# Tuning an antibody against a Bacillus protein

The target is Group-specific protein from Bacillus: MKGEVINMPPKPPKPKGPQTLSTGILRRHSNVVFITVDVMNVDPNNVHSVAVQMFDWSSNLPVVIPLLTPSIQFVSPNQAVFFFSDSLPLNLRVYEVRIVHPGDEDVVINVSGISGNPIFDPKEVDTVLQHDLVKLKLE

The starting antibody Fv, with heavy (HC) and light (LC) chains each numbered sequentially: VH: QVQLVQSGAEVKKPGASVKVSCKAFGYTFTGYYIHWVRQAPGQGLEWVGWINPFSGKTNYAQKFQGRVTMTRDTSISTAYMELSRLRSDDTAVYYCARLGPITTVTPYFAYWGQGTMVTVSS VL: DIQMTQSPSSVSASVGDRVTIACRASQSINNFLNWYQQRPGKAPQLLIYAASTLQSGVPSRFSGSGSGTDFTLTINSLQPEDFATYYCQQTYYMPWTFGGGTKLEIK

Predicted structure:
Amino acid sequence: MKGEVINMPPKPPKPKGPQTLSTGILRRHSNVVFITVDVMNVDPNNVHSVAVQMFDWSSNLPVVIPLLTPSIQFVSPNQAVFFFSDSLPLNLRVYEVRIVHPGDEDVVINVSGISGNPIFDPKEVDTVLQHDLVKLKLE
Amino acid sequence: QVQLVQSGAEVKKPGASVKVSCKAFGYTFTGYYIHWVRQAPGQGLEWVGWINPFSGKTNYAQKFQGRVTMTRDTSISTAYMELSRLRSDDTAVYYCARLGPITTVTPYFAYWGQGTMVTVSS
Amino acid sequence: DIQMTQSPSSVSASVGDRVTIACRASQSINNFLNWYQQRPGKAPQLLIYAASTLQSGVPSRFSGSGSGTDFTLTINSLQPEDFATYYCQQTYYMPWTFGGGTKLEIK
Repeated sequence: MKGEVINMPPKPPKPKGPQTLSTGILRRHSNVVFITVDVMNVDPNNVHSVAVQMFDWSSNLPVVIPLLTPSIQFVSPNQAVFFFSDSLPLNLRVYEVRIVHPGDEDVVINVSGISGNPIFDPKEVDTVLQHDLVKLKLE
Repeated sequence: QVQLVQSGAEVKKPGASVKVSCKAFGYTFTGYYIHWVRQAPGQGLEWVGWINPFSGKTNYAQKFQGRVTMTRDTSISTAYMELSRLRSDDTAVYYCARLGPITTVTPYFAYWGQGTMVTVSS
Repeated sequence: DIQMTQSPSSVSASVGDRVTIACRASQSINNFLNWYQQRPGKAPQLLIYAASTLQSGVPSRFSGSGSGTDFTLTINSLQPEDFATYYCQQTYYMPWTFGGGTKLEIK
């Protein structure tokens, strides 16, 4: 039994820096009335910043969807933060969520479309887990 | 047009508390964090903390933990910073600041209040 | 915490001169480096974000460069209104931190 050697903490992941991720264009389930982005930070040491923009692509051009929450938020160690869109327009048919991820693997971000009936019910077809987000190279 | 307007100068004795206000104009108040930054006379800028005006959640620099309280009143678009148990080295100009809109991945303080001088003297 | 080191701490220069101010981060911050100008008695004002992008309304005589740990602010053809203190700031890791400032005095 060699406690200090056996109990050494895992090597911290190297930071990769911020990167832009996207859901791509999602088709809105008819019951979805707003979009959430849920951020979990399990980094025990660092606060991370996360930015979110949401776009209505129904006109074939991107139109900003307003957020109720701050568009840039800070998530403390072992905590979560949540982004909420404003109520979606009745004529919004397709949308995109764009996320500036801090690049740290201890920060996990998922996207959900939330129903108004039943209230606050996430719709699976409007849900994108972080693994399915696409990295964008904006240049 | 975005504007942050702060309360007027304060003179306080050691051991007292001060509460500085920052009223926001020209944007949706709950849509951006309010940061507080101070500057002692002739010195550099020192971050004090932030408040998320949507949730009311706060984060404070270690040296101010336990002495600073940040609050907001969304009905009047106003953020507050209260600093207690004042000492002479708390004499500084206190600024509120807001980030710019997302145009790149890099954050920056685009808007600053005019500053509030807090003088702590016997 | 990321330490931001500015040099020089002060500089005296004449109108028309070219002035360069350096800022070094204690570890890589990519291009998450901002420059602020603070005139006496005024709040700081953003000059440059993302290391090299000028804020709207900032005169073209200001430029920024650098990436990683070493950054510079350059003022070409110094004007009387450029008398101020200049601060760099990193926004890559929390807490966000400022450099100690560089006071620019006009001879």

None of these binders has been made or tested; all structures and binding effects are predictions.

## Around target Phe74 and Pro70

The first mutant combines HC p.Leu99Glu and LC p.Tyr93Asp. HC Leu99 rests against Ile72 and Phe74, and LC Tyr93 against Pro15 (residues without a chain label are the target's). Under these mutations, predicted affinity drops sharply, and no reliable binding pose emerges. Burying a carboxylate against hydrophobic side chains is a likely cost.

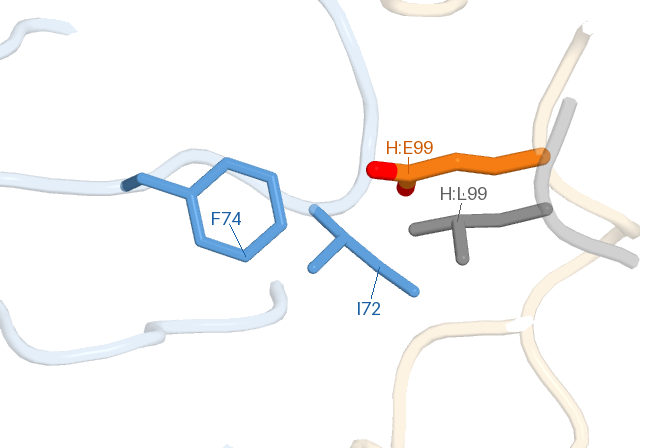
HC p.Leu99Glu beside Ile72 and Phe74, with the old side chain gray, the new one orange and target residues blue. Here and below, any dashes link polar atoms that lie close in one sampled model; the discussion ignores those that don't recur across predictions.

The starting design remains the current lead and next receives HC p.Asn52Tyr, HC p.Phe54Gly and LC p.Trp96Phe. HC Asn52 touches Pro70 and hydrogen-bonds to Gln73, HC Phe54 covers Leu68, Thr69, Pro70 and Phe84, and LC Trp96 meets Phe74. Once these are in place, the modelled binder holds far more loosely. Its position is uncertain, but lost aromatic surface could explain the drop.

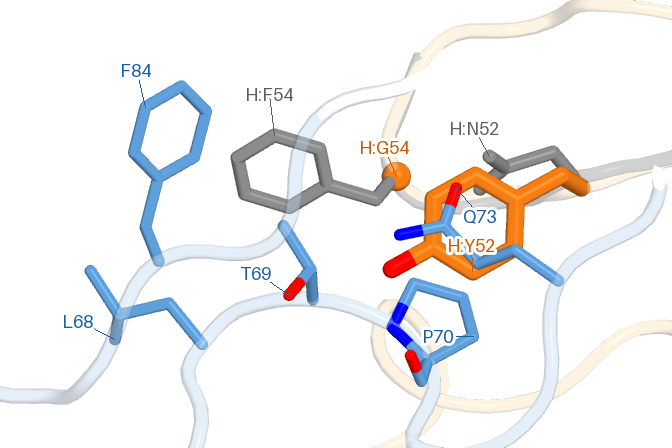
HC p.Asn52Tyr and p.Phe54Gly, overlaid on the earlier pose near Pro70, Gln73 and Phe84.

## The target's Gly17 loop and the central patch

HC p.Asn52Tyr now comes with LC p.Tyr92Phe. LC Tyr92 lies against Gly17 and Pro18 and hydrogen-bonds to the Gly17 backbone. With this pair, the binder is expected to bind much less tightly. No clear pose forms, perhaps because the bonds to both Gln73 and Gly17 are disrupted.

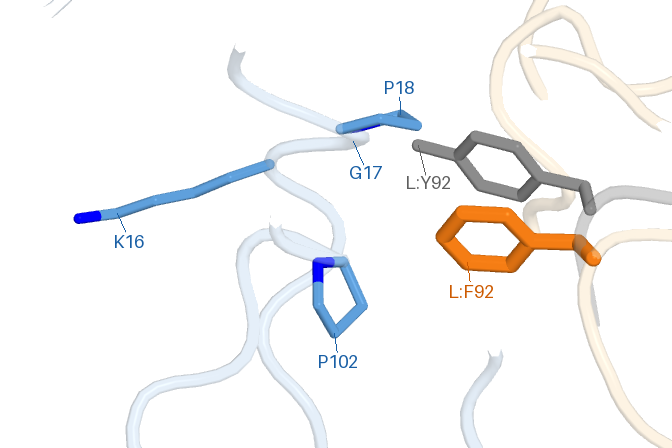
LC p.Tyr92Phe near Lys16, Gly17 and Pro18.

Another mutant pairs LC p.Tyr92Val, at the same loop, with HC p.Tyr33Leu. HC Tyr33 contacts Pro70, Gln73 and Phe74, hydrogen-bonding to the Phe74 backbone. Set against the current lead, predicted affinity comes out far behind. The new contacts are unresolved, though neither replacement offers a ring or a hydroxyl.

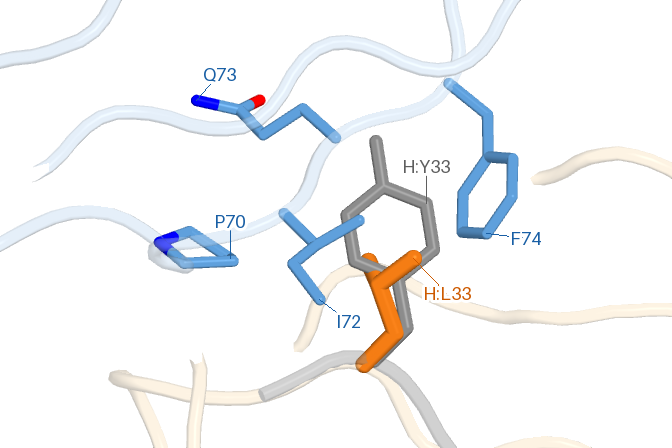
HC p.Tyr33Leu, overlaid on the earlier pose near Pro70, Gln73 and Phe74.

HC p.Phe54Ser and LC p.Phe32Val change two rings, one over the Leu68–Pro70 loop and one on Pro18. Under this pair, computed affinity falls steeply, leaving no dependable pose. Aromatic rings stack well on proline, and smaller side chains probably leave both surfaces uncovered.

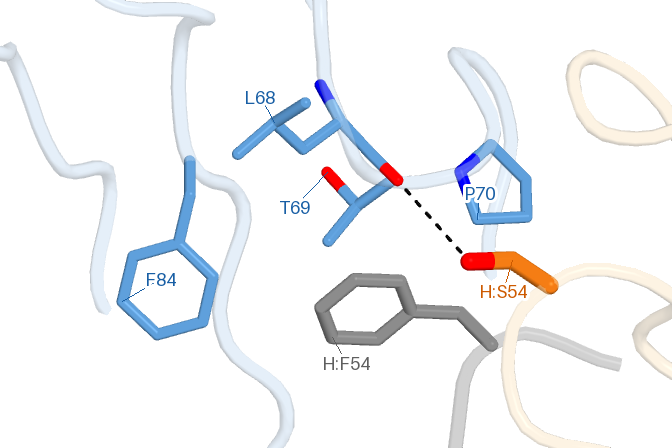
HC p.Phe54Ser near Leu68, Thr69, Pro70 and Phe84.

HC p.Asn52Met, LC p.Phe32Met and LC p.Tyr92Gln alter the partners of Gln73, Pro18 and Gly17, respectively. Once they are introduced, predicted binding is much looser, with no settled arrangement. Flexible chains may be poor substitutes for a short amide and two rigid rings.

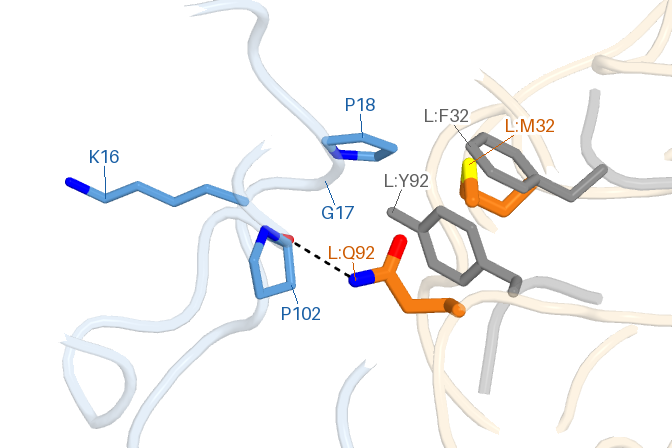
LC p.Tyr92Gln and p.Phe32Met near Lys16, Gly17 and Pro18.

## The heavy-chain loops

Next come HC p.Phe54Tyr, p.Val105Ile and p.Pro107Asn. HC Phe54 covers Leu68–Pro70 and Phe84, HC Val105 meets Val100, and HC Pro107 has no consistent contact. With all three, the binder is expected to bind more tightly, and it becomes the current lead.

HC Tyr54 keeps the loop but loses Phe84, HC Ile105 stays on Val100, and HC Asn107 grazes Ser49 and Ile72. The larger isoleucine may fill space better, or removing proline may relax CDR-H3, but no single mutation can take the credit.

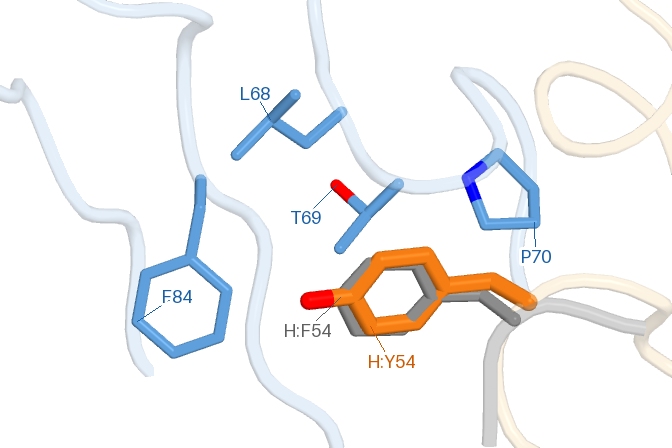
HC p.Phe54Tyr near Leu68, Thr69, Pro70 and Phe84.

This lead receives HC p.Tyr54Ile, p.Leu99Met and p.Ile102Leu. The first two sites face Leu68–Pro70 and the Ile72/Phe74 pair. HC Ile102 nestles among Ala51, Gln53, Ser71 and Ile72, with a backbone hydrogen bond to Gln53. Against the current lead, modelled affinity comes out far behind, and the pose is uncertain. All three replacements are hydrophobic, which suggests that shape matters too.

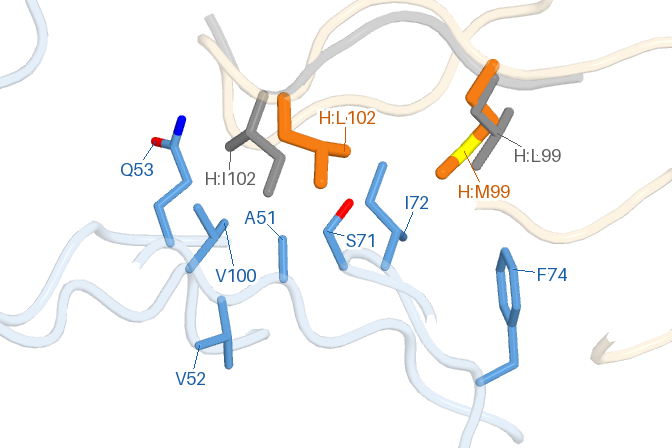
HC p.Ile102Leu and p.Leu99Met, overlaid on the earlier pose near Ala51, Gln53, Ile72 and Phe74.

HC p.Tyr32Lys, p.Tyr33His and p.Asn52Tyr cluster around Pro70. HC Tyr32 only brushes Pro70 and Ser71, while the other two hydrogen-bond to Phe74 and Gln73. Under these mutations, predicted affinity goes down heavily. No convincing complex forms; histidine may fall short of the Phe74 backbone, and tyrosine may crowd Gln73.

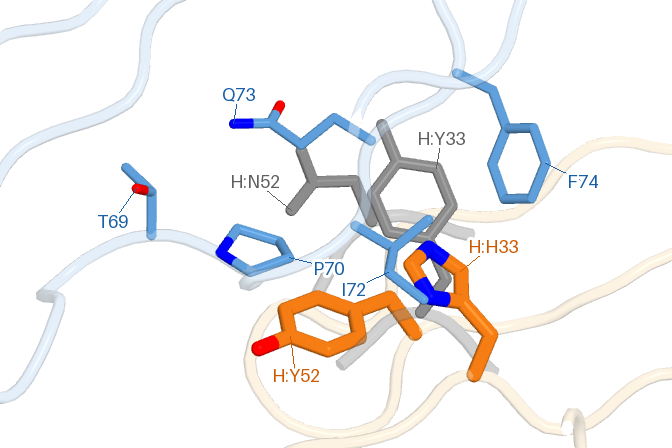
HC p.Tyr33His and p.Asn52Tyr near Pro70, Gln73 and Phe74.

HC p.Gly31Thr and p.Tyr54Trp follow. HC Gly31 shares a backbone-to-backbone hydrogen bond with Ser71, and HC Tyr54 lies over Leu68–Pro70. Once both are in place, the binder is predicted to hold more tightly, making this the current lead.

The pose shifts, yet HC Thr31 keeps the bond, which needs no particular side chain, and HC Trp54 covers the same loop. These contacts alone do not explain the gain.

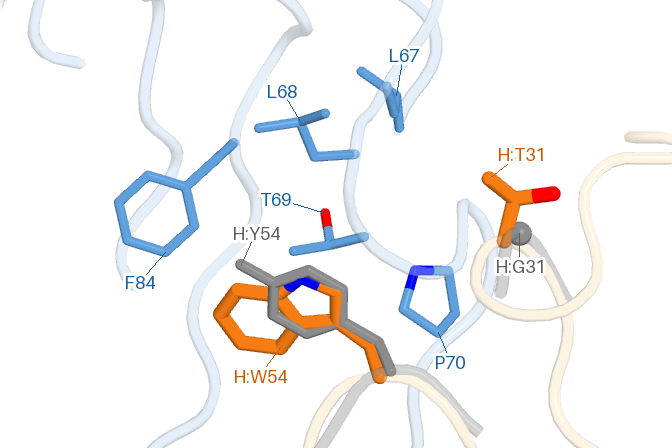
HC p.Tyr54Trp and p.Gly31Thr near Leu67, Leu68, Thr69, Pro70 and Phe84.

## Both chains at the target's Ile72–Phe74 strand

The next mutant carries HC p.Ile102Lys, LC p.Tyr92Ala and LC p.Met94Thr. HC Ile102 sits by Ala51 and Ile72, LC Tyr92 now bonds to the Lys16 backbone, and LC Met94 touches Val47 and Phe74. With these changes, much weaker binding is expected. The binder cannot be placed reliably, plausibly because a charge enters a largely nonpolar site while two other side chains shrink.

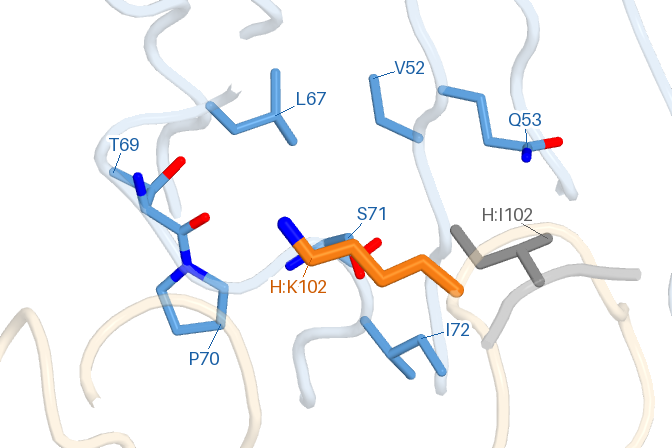
HC p.Ile102Lys, overlaid on the earlier pose near Gln53, Ser71 and Ile72.

HC p.Tyr33Trp and LC p.Trp96Met change two rings that contact Phe74. Compared with the current lead, computed affinity trails badly, without a trustworthy pose. Enlarging one wall of the pocket and trimming another may spoil its fit.

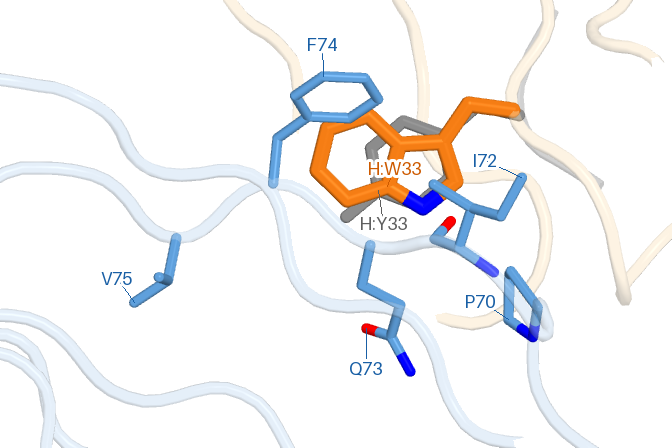
HC p.Tyr33Trp, overlaid on the earlier pose near Pro70, Gln73 and Phe74.

HC p.Tyr33Leu and LC p.Trp96Tyr revisit that pocket, joined by HC p.Thr30Phe, where threonine skims Leu68–Pro70. Under this trio, predicted affinity plunges, and the contacts are unclear. Losing the HC Tyr33 hydrogen bond is one possible cause, shared by every mutant at that position.

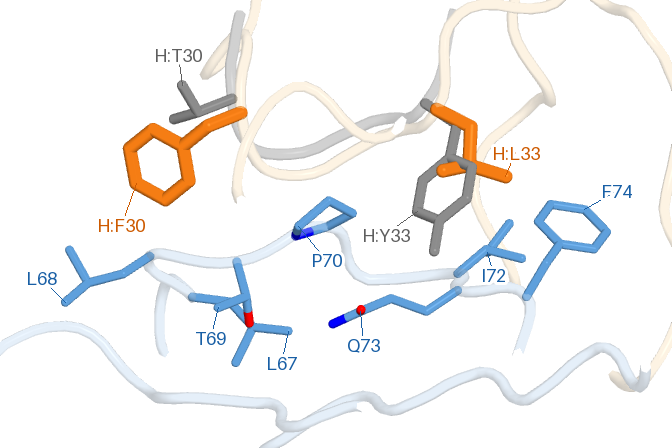
HC p.Tyr33Leu and p.Thr30Phe, overlaid on the earlier pose near Leu68, Pro70 and Phe74.

## The target's Leu68 loop and the rim of CDR-H3

HC p.Trp54Tyr comes with HC p.Thr104Gly and LC p.Asn30Asp. HC Trp54 covers Leu68–Pro70, while the other two make no lasting contact. Once these are introduced, the modelled binder holds more tightly and becomes the current lead.

The pose shifts again. HC Tyr54 reaches Phe84 as well as the loop, HC Gly104 lightly touches Val100, and LC Asp30 still has no steady partner. Glycine may let CDR-H3 settle closer. Since both directions of the HC 54 swap appear in improved mutants, tyrosine and tryptophan cannot be ranked on their own.

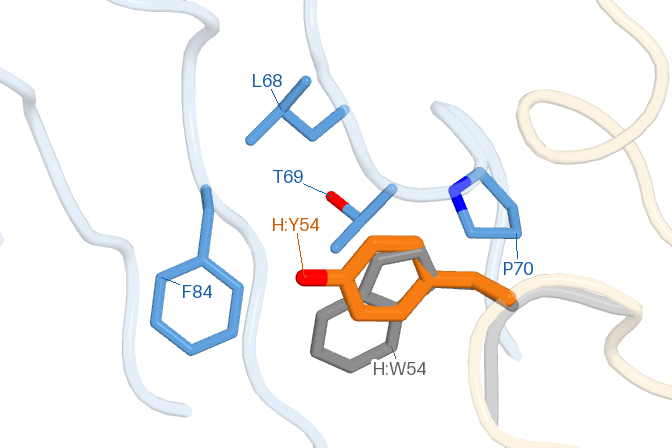
HC p.Trp54Tyr near Leu68, Thr69, Pro70 and Phe84.

HC p.Tyr54Arg, HC p.Gly100Glu and LC p.Phe32Asn replace that same ring, a glycine grazing Ile72 and the ring on Pro18. With them, the binder is expected to bind far less tightly. No firm pose appears, and these polar side chains probably suit the mostly nonpolar surfaces poorly.

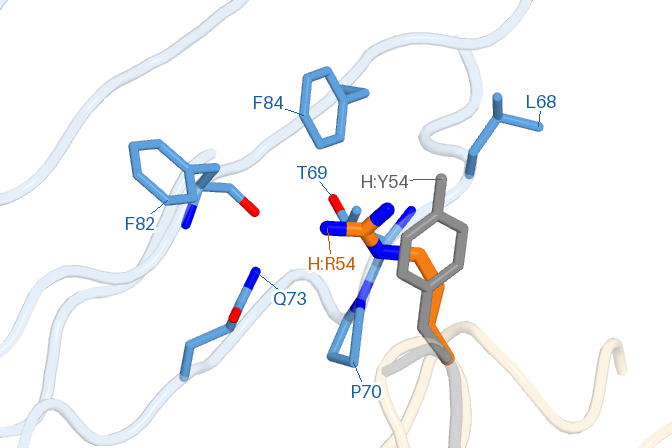
HC p.Tyr54Arg, overlaid on the earlier pose near Leu68, Pro70 and Phe84.

Another mutant combines HC p.Ile105Asn, HC p.Asn107Trp and LC p.Met94Arg. HC Ile105 now contacts Pro18 and Val100, HC Asn107 brushes Ser49 and Ile72, and LC Met94 meets Val47 and Phe74. Set against the current lead, its predicted affinity comes out far behind. The pose is unresolved; polar groups at two hydrophobic sites, or tryptophan's bulk, could be responsible.

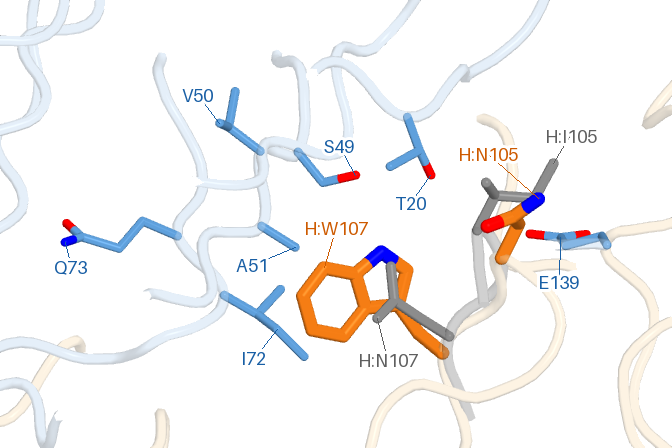
HC p.Ile105Asn and p.Asn107Trp, overlaid on the earlier pose near Thr20, Ser49 and Ile72.

## The whole interface

The best design carries HC p.Gly31Thr, p.Phe54Tyr, p.Thr104Gly, p.Val105Ile and p.Pro107Asn, plus LC p.Asn30Asp, and is predicted to bind far better than the start.

Its sequence: VH: QVQLVQSGAEVKKPGASVKVSCKAFGYTFTTYYIHWVRQAPGQGLEWVGWINPYSGKTNYAQKFQGRVTMTRDTSISTAYMELSRLRSDDTAVYYCARLGPITGITNYFAYWGQGTMVTVSS VL: DIQMTQSPSSVSASVGDRVTIACRASQSIDNFLNWYQQRPGKAPQLLIYAASTLQSGVPSRFSGSGSGTDFTLTINSLQPEDFATYYCQQTYYMPWTFGGGTKLEIK

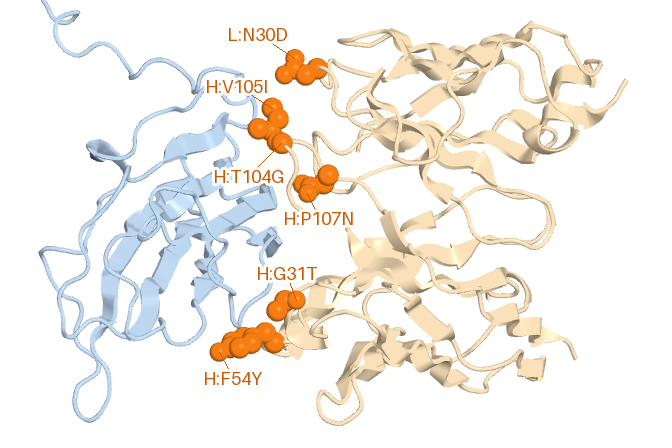
The final complex, with the target pale blue, the binder pale orange and side chains that differ from the start as orange spheres.

Every mutant changes several residues, so preferences at single positions remain inferences. The predictions favor an intact pocket around Phe74, built from HC Tyr33, HC His35, HC Trp50, HC Leu99, LC Met94 and LC Trp96. They also favor hydrogen bonds from HC Tyr33 to the Phe74 backbone, from HC Asn52 to Gln73, and between the HC 31 and Ser71 backbones.

Around that core, they favor an aromatic ring at HC 54 over Leu68–Pro70, branched hydrophobic side chains at HC 102 and HC 105, and LC Phe32 and LC Tyr92 along Gly17–Pro18. The predicted gains pair ring-for-ring swaps at HC 54 with changes at the rim. Avoid adding charge to hydrophobic contacts, stripping rings from the target's prolines or reshaping the pocket that holds Phe74.